A binder for the bacterial phosphocarrier protein HPr faced a mixed chemical problem. The site set exposed hydrophobic side chains among lysines, an arginine and a histidine, so a partner had to cover nonpolar surface while compensating any polar groups it deprived of water.

The target sequence was: MEREIKEDKMLEFQYVIKDETGLHARPAGMLAKLVKDADCAVTITKGDKSIDAGKLIAVMGLGIHKGDEITVSADDEEVLVRLKEFFETYL

The starting design, an 86-residue minibinder, was: QKKKKKKKNAYYYKKYMILLQIVLNQFKEEFPPPEFSIVYRIIINRLHGHHHHVPIEELSPEAREILELLLDEIDELIEAAKFFAQ

Predicted starting complex, target first:
């Protein structure tokens, strides 16, 4: 059975940060490397701000803390699965 | 040459330097001295165009990876600053 999917946002997930220190330097660096190694556009959105997840200064500049909800968007489903696992493991 | 062009260039550089300071404070908390002293010296050398030898190989692999990402982004900032100064 084929379902019609009309929106590009089907390649995203939302996540509430659980780490006490938030998206700090260690996980931010791991995230940036994961994104750069994937060679895929990945966006993190917090509120009305969106940034390239491969840019460490931008990611840390968002000020992502415990309890913040972010949206992670990517053009590749396999990349998105790996990103979700990353957040669940480290943040 | 408009003074707005010079003011706009200074604004972008100042904004990124503020963000970099925030990142460095977080970096220092997670990789305190003496490791952070190596990190800081490398970043300051890059910002000032100095090429003094600093033993980057003494950093943990994790700290080195984060530093290399920062240096790439700092190089982009420096290049952007040169573009706006023209």
């Amino acid at each position: 059975m084929e379902r019609e999917i009309k929106e590009d946002k089907m390649l995203e997930f939302q996540y509430v940060i659980k780490d006490e220190t938030g998206l700090h330097a260690r996980p931010a660096g791991m995230l940036a490397k994961l994104v750069k190694d994937a060679d895929c556009a990945v966006t993190i959105t917090k509120g009305d701000k969106s940034i390239d997840a491969g840019k460490l200064i931008a990611v840390m500049g968002l000020g992502i803390h415990k309890g913040d909800e972010i949206t992670v968007s990517a053009d590749d489903e396999e990349v998105l699965v790996r990103l979700k696992e990353f957040f669940e493991t480290y943040l | 040459q408009k003074k707005k062009k010079k003011k706009k260039n200074a604004y972008y550089y100042k904004k990124y330097m503020i963000l970099l300071q925030i990142v460095l404070n977080q970096f220092k908390e997670e990789f305190p001295p003496p490791e952070f002293s190596i990190v800081y010296r490398i970043i300051i050398n890059r910002l000032h165009g100095h090429h003094h030898h600093v033993p980057i190989e003494e950093l943990s692999p994790e700290a080195r990876e984060i530093l290399e990402l920062l240096l790439d982004e700092i190089d982009e900032l420096i290049e952007a600053a040169k573009f706006f100064a023209q």

All structures and outcomes described here were computed, and none was confirmed by experiment. Each mutant was made from the best design so far, called the baseline, and compared with it. Substitutions always refer to the binder.

## Mutant 1: L19N, E76D

In the binder's first helix, Leu19 lay against target Gly61; in its third, Glu76 formed a salt bridge with target Lys55. With L19N and E76D, computed binding stayed about level, and neither was kept. Asn19 still met Gly61 and the shorter acid still reached Lys55, which probably explained the tolerance.

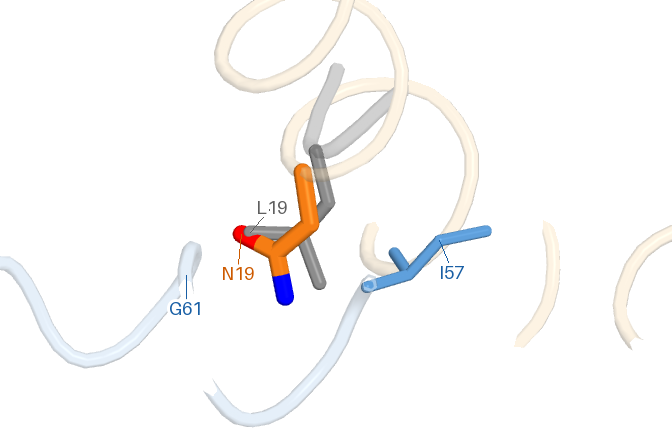
L19N is shown with the old side chain in gray, the new one in orange, and target Ile57 and Gly61 in blue. Here and below, any dashes link polar atoms that lie close in one sampled model; some don't hold up in repeat predictions, and the text doesn't count them.

## Mutant 2: E65L, L77M

Both substitutions fell in the third helix. E65L replaced a glutamate paired with target Lys33, and L77M a leucine with no steady target contact. Computed binding went up, and this mutant became the baseline.

Leu65 gave up the salt bridge but remained against Lys33, binder Leu69 gained contact with target Ala32, and Met77 stayed off the interface. Leucine may have suited the hydrocarbon stem of the lysine, although the two substitutions were never separated.

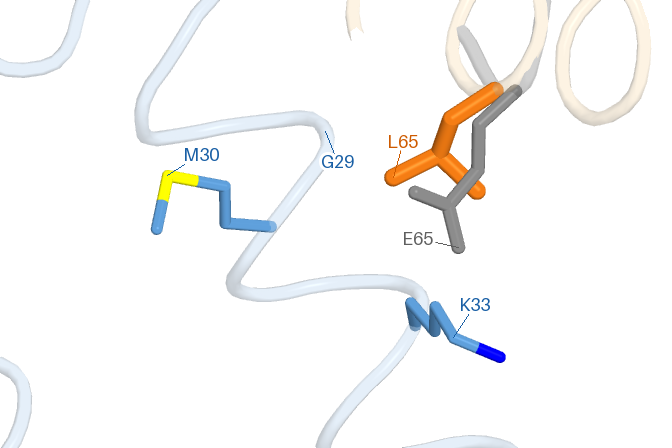
E65L is shown with target Gly29, Met30 and Lys33.

## Mutant 3: K6R, Y16F, E73D

In the first helix, K6R changed a residue away from the target, and Y16F removed the hydroxyl from a ring touching target Ile57. E73D shortened a third-helix glutamate that lay against target Lys55, Leu56 and Ile57 and hydrogen-bonded to the backbone of the last two. Computed binding hardly moved, so the baseline stood.

Phe16 still touched Ile57, now joined by binder Leu20. Asp73 lost its packing against Leu56 but held both hydrogen bonds, suggesting that these mattered more than side-chain length.

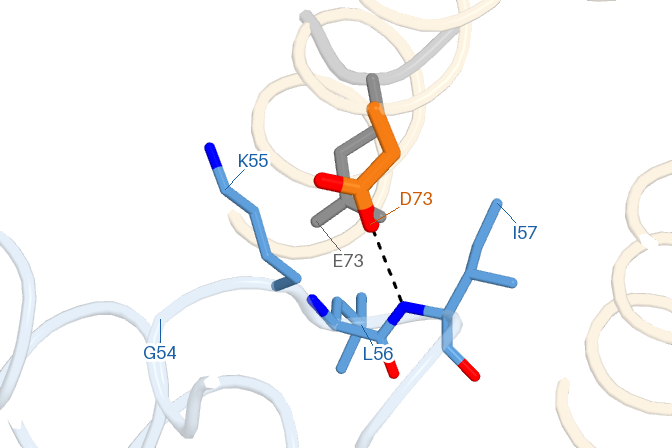
E73D is shown with target Gly54, Lys55, Leu56 and Ile57.

## Mutant 4: F31E

Phe31, in the loop after the binder's first helix, rested against target Arg26. F31E alone sent computed binding sharply down and was discarded.

Although its charge complemented arginine, Glu31 found no lasting partner. Binder Glu30 also lost its contacts with target His24 and its hydrogen bond to the Ala25 backbone, while binder Phe27 settled against Ala25. The ring at position 31 probably both covered the arginine and helped position Glu30.

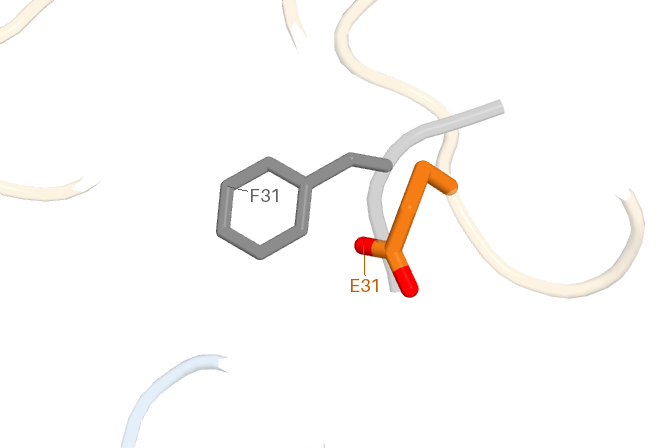
F31E is shown with the old binder laid onto the new pose and no target residue near enough to draw.

## Mutant 5: I22K

I22K put a charge in place of a first-helix isoleucine that had no steady contact with HPr. Computed binding was essentially unchanged, as was the baseline. Lys22 did not engage the target either, and presumably remained in water.

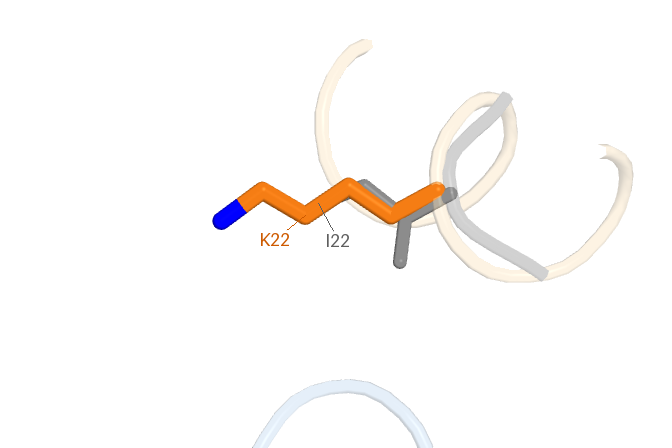
I22K is shown with no target residue close enough to draw.

## Mutant 6: F27M, E30Y, L70K

In the first helix, F27M replaced a ring that grazed target Ala25. E30Y replaced a glutamate that lay against target His24 and Ala25 and hydrogen-bonded to His24 and the backbone of Ala25 and Arg26. L70K changed a third-helix leucine touching target Leu56 and Ile57. Computed binding went down steeply, and the mutant was dropped.

The binder could no longer be placed reliably, leaving its new contacts unknown. Losing the carboxylate or pushing a charge into a hydrophobic patch could each have contributed.

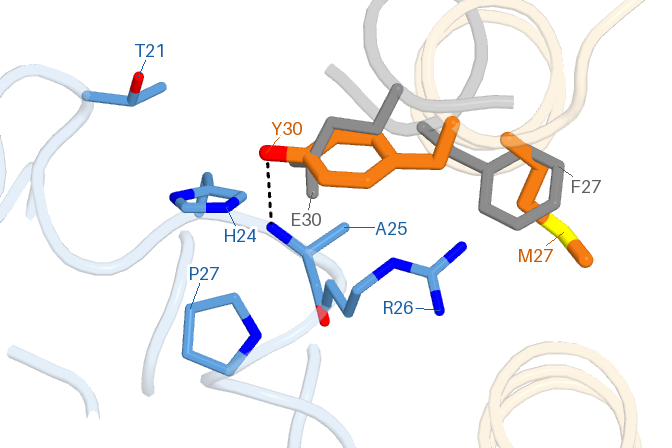
E30Y and F27M are shown with target Thr21, His24, Ala25, Arg26 and Pro27.

## Mutant 7: Y16I, E30F, L65T

Y16I altered the ring beside target Ile57, E30F the acid bonded to target His24, Ala25 and Arg26, and L65T the leucine on target Lys33. Together they drove computed binding far down, and none was retained.

Ile16 lost its contact, whereas Thr65 still met Lys33. Phe30 touched target Thr21 and His24 but could not supply the glutamate's hydrogen bonds. A new bond from binder Gln26 to the Ala25 backbone apparently did not compensate.

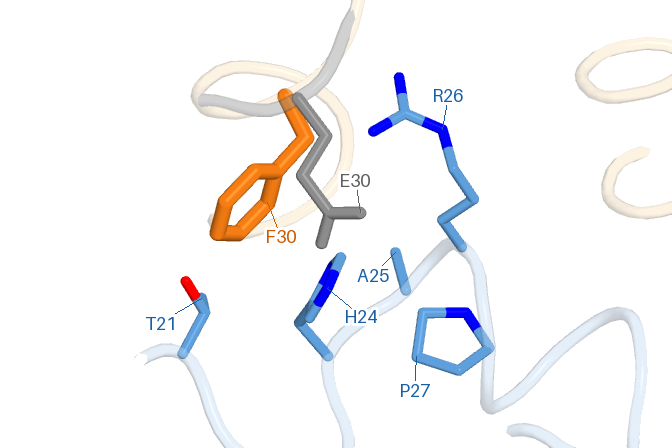
E30F is shown with target Thr21, His24, Ala25, Arg26 and Pro27.

## Mutant 8: Q26Y, E30H

Q26Y enlarged a first-helix residue lying on target Met60, and E30H replaced the acid bonded to target His24 and the adjoining backbone. Computed binding went down heavily, leaving the baseline in place. No dependable arrangement of the complex emerged, so crowding by tyrosine and loss of the negative charge both remained possible causes.

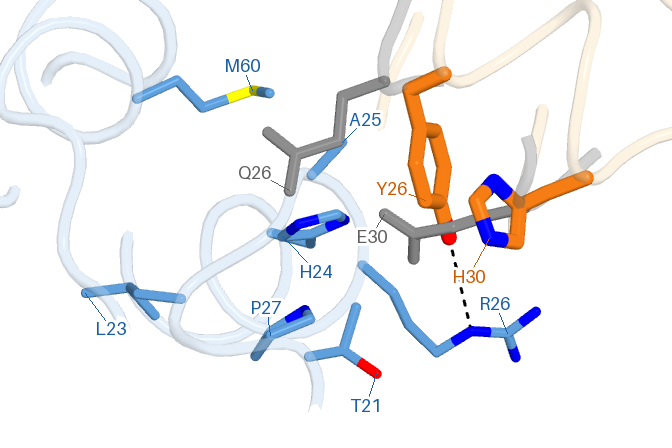
Q26Y and E30H are shown with target residues including His24, Ala25, Arg26 and Met60.

## Mutant 9: E62D, E73T

E62D shortened a third-helix acid paired with target Arg26, while E73T removed the carboxylate bonded to the backbone of target Leu56 and Ile57. The pair brought computed binding down and was set aside.

Asp62 preserved its packing and salt bridge, but Thr73 kept only a contact with Ile57. The missing hydrogen bonds were the likelier cause: backbone NH groups exposed at the start of a helix suit a carboxylate, which aspartate at position 73 had still provided.

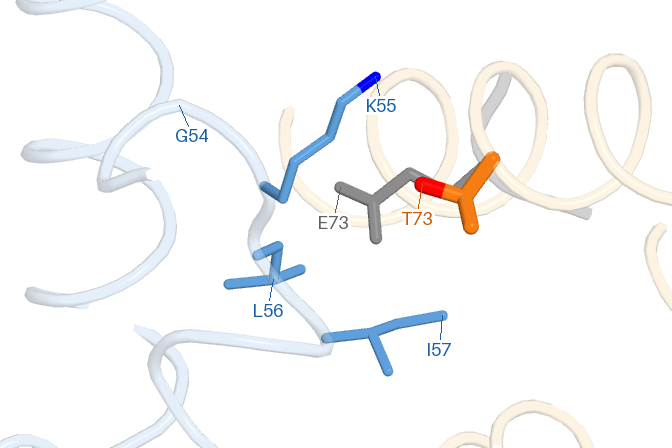
E73T is shown with target Gly54, Lys55, Leu56 and Ile57.

## Mutant 10: L19N

L19N returned on its own, in a baseline where Leu19 touched target Ile57. Computed binding went up, and the substitution was carried forward.

Asn19 lay against target Gly61, whose accessible backbone may have suited a small polar neighbor. Yet L19N had brought no gain alongside E76D in the starting design. Either that companion or the different background could have mattered; the contacts did not settle which.

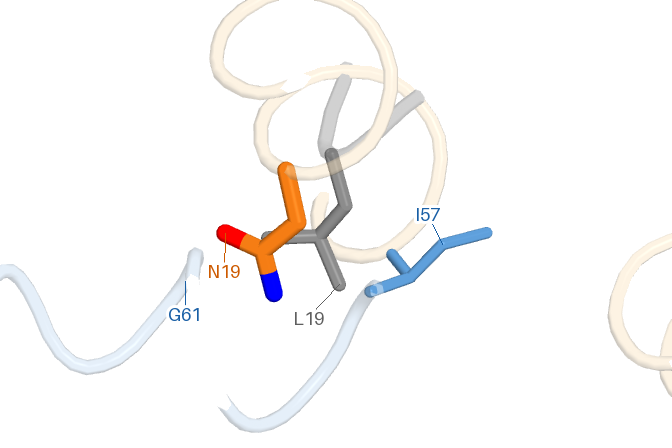
L19N is shown with target Ile57 and Gly61.

## Mutant 11: Q26S, S37R, D72S

Q26S trimmed a glutamine then touching target His24 and Met60. S37R in the second helix and D72S in the third changed residues without steady target contacts. Computed binding went up, and all three entered the baseline.

Ser26 sat against target Ala25 and hydrogen-bonded to its backbone. Binder Asn19, Ile22 and Val23 gained contacts with target Ile57, Met60 and Leu56, respectively, as though the smaller residue let the helix settle closer. Arg37 and Ser72 stayed off the interface, but their contribution could not be excluded.

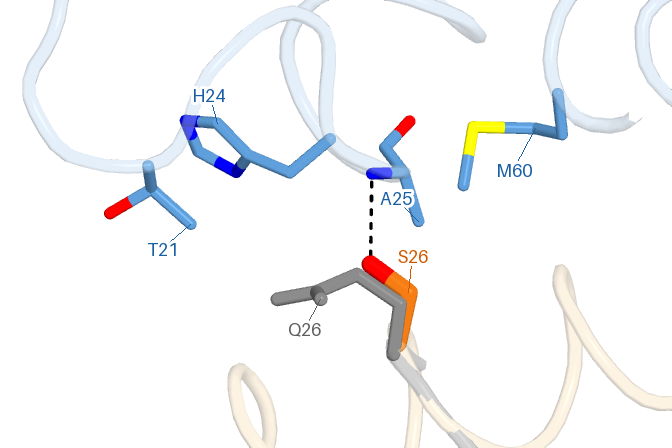
Q26S is shown with target Thr21, His24, Ala25 and Met60.

## Mutant 12: F27V, E73D

F27V shrank the residue that brushed target Ala25, and E73D shortened the acid against target Lys55, Leu56 and Ile57. Computed binding held roughly steady, and neither was adopted. Val27 remained marginal and Asp73 kept both backbone bonds. Those bonds perhaps sufficed despite some lost packing and the approach of binder Lys15 to the like-charged target Lys49.

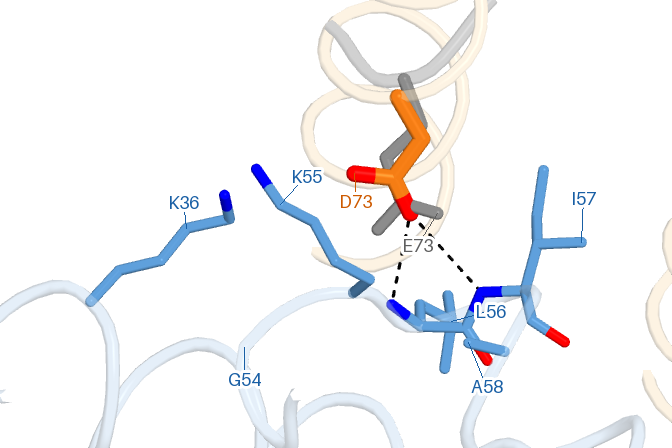
E73D is shown with target residues including Lys55, Leu56 and Ile57.

## Mutant 13: F27W, E30R, E62A

F27W enlarged the ring near target Ala25, E30R reversed the charge bonded to target His24, Ala25 and Arg26, and E62A removed the acid paired with Arg26. Computed binding went down by a wide margin, and the mutant was rejected.

Trp27 made no stable contact, Arg30 touched target Thr21 and His24 without the former hydrogen bonds, and Ala62 met Arg26 without a salt bridge. Binder Asn19, Val23 and Ser26 also lost contacts. Removing two acids and adding a positive charge near an arginine was probably costly.

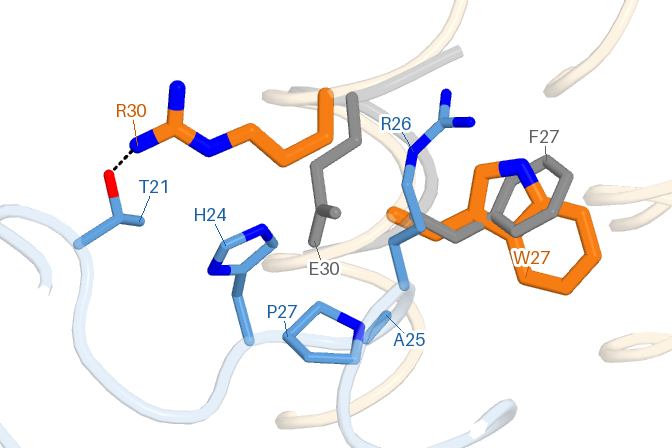
E30R and F27W are shown with target Thr21, His24, Ala25, Arg26 and Pro27.

## Mutant 14: K3A, F27V, F84L

K3A and F84L changed residues near the binder's ends, clear of the target, while F27V replaced the ring skimming target Ala25. No appreciable change in computed binding followed, and the baseline remained. Val27 still only grazed Ala25, and Ala3 and Leu84 found no partner. Lost packing of binder Val23 and Glu62 against target Leu56 and Arg26, respectively, seemed to cost little.

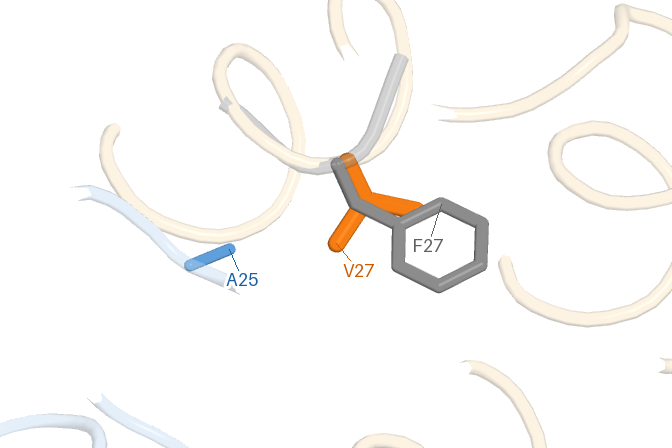
F27V is shown with target Ala25.

## Mutant 15: K4E, E73D

K4E reversed a first-helix charge outside the interface, and E73D again shortened the acid bonded to target Leu56 and Ile57. Computed binding stayed about where it was, and neither was kept. Glu4 made no steady contact, while Asp73 again held both backbone bonds, consistent with either acid serving there.

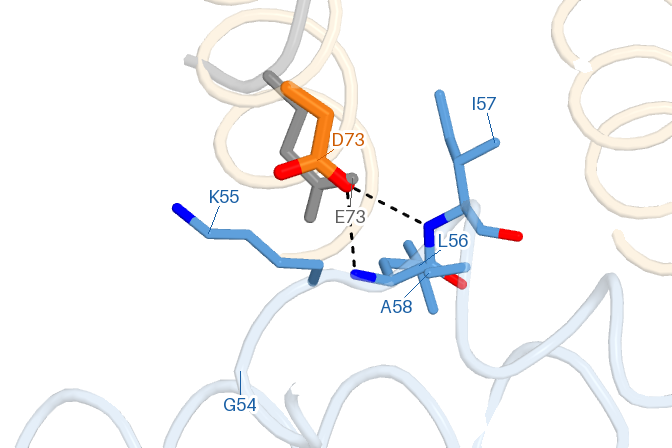
E73D is shown with target Gly54, Lys55, Leu56, Ile57 and Ala58.

## Mutant 16: L20Y, V23Y, E62D

In the first helix, L20Y replaced a leucine that brushed target Ile57, and V23Y a valine nestled among target Leu56, Ile57 and Met60. E62D shortened the partner of target Arg26. Computed binding went down markedly, and the baseline stood.

Tyr20 met Ile57, and Tyr23 kept the valine's partners while adding packing and a backbone hydrogen bond at target Ala25. However, binder Ile66 left Ala25, binder Glu30 lost one hydrogen bond to Arg26, and Asp62 retained only its salt bridge. The bulky rings may have shifted the binder out of its fit.

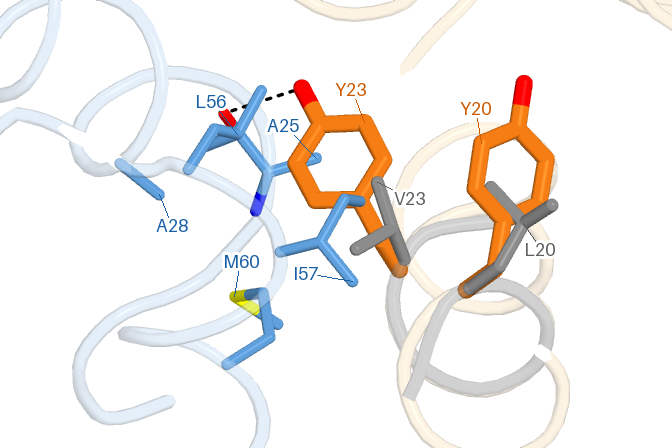
V23Y and L20Y are shown with target Ala25, Ala28, Leu56, Ile57 and Met60.

## The resulting design

The best design was mutant 11, which carried L19N, Q26S, S37R, E65L, D72S and L77M. Its computed binding was far above that of the start, and its interface was confidently predicted.

Its sequence was: QKKKKKKKNAYYYKKYMINLQIVLNSFKEEFPPPEFRIVYRIIINRLHGHHHHVPIEELSPEARLILELLLSEIDEMIEAAKFFAQ

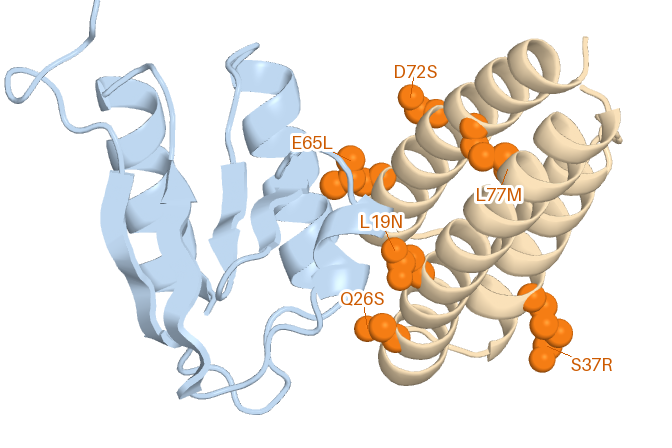
The final complex is shown with the target in pale blue, the binder in pale orange and the side chains that differ from the start as orange spheres.

The predictions favored two binder carboxylates, each meeting the start of a target helix: Glu30 at Ala25 and Arg26, beside His24, and glutamate or aspartate at position 73 at Leu56 and Ile57. Every mutant lacking either acid lost computed binding, although each carried other substitutions too. Binder Val23, Ile66, Leu69 and Leu70 covered the nonpolar surface, while Phe31 and Glu62 engaged target Arg26 and Glu76 paired with target Lys55.

Small polar residues at binder positions 19 and 26 and leucine at 65 accompanied the predicted gains, with only Asn19 tested alone. The predictions argued against exchanging Phe31 for an acid and, less directly, against aromatic or positive residues at 30, lysine at 70, and bulky rings at 20 and 23 together.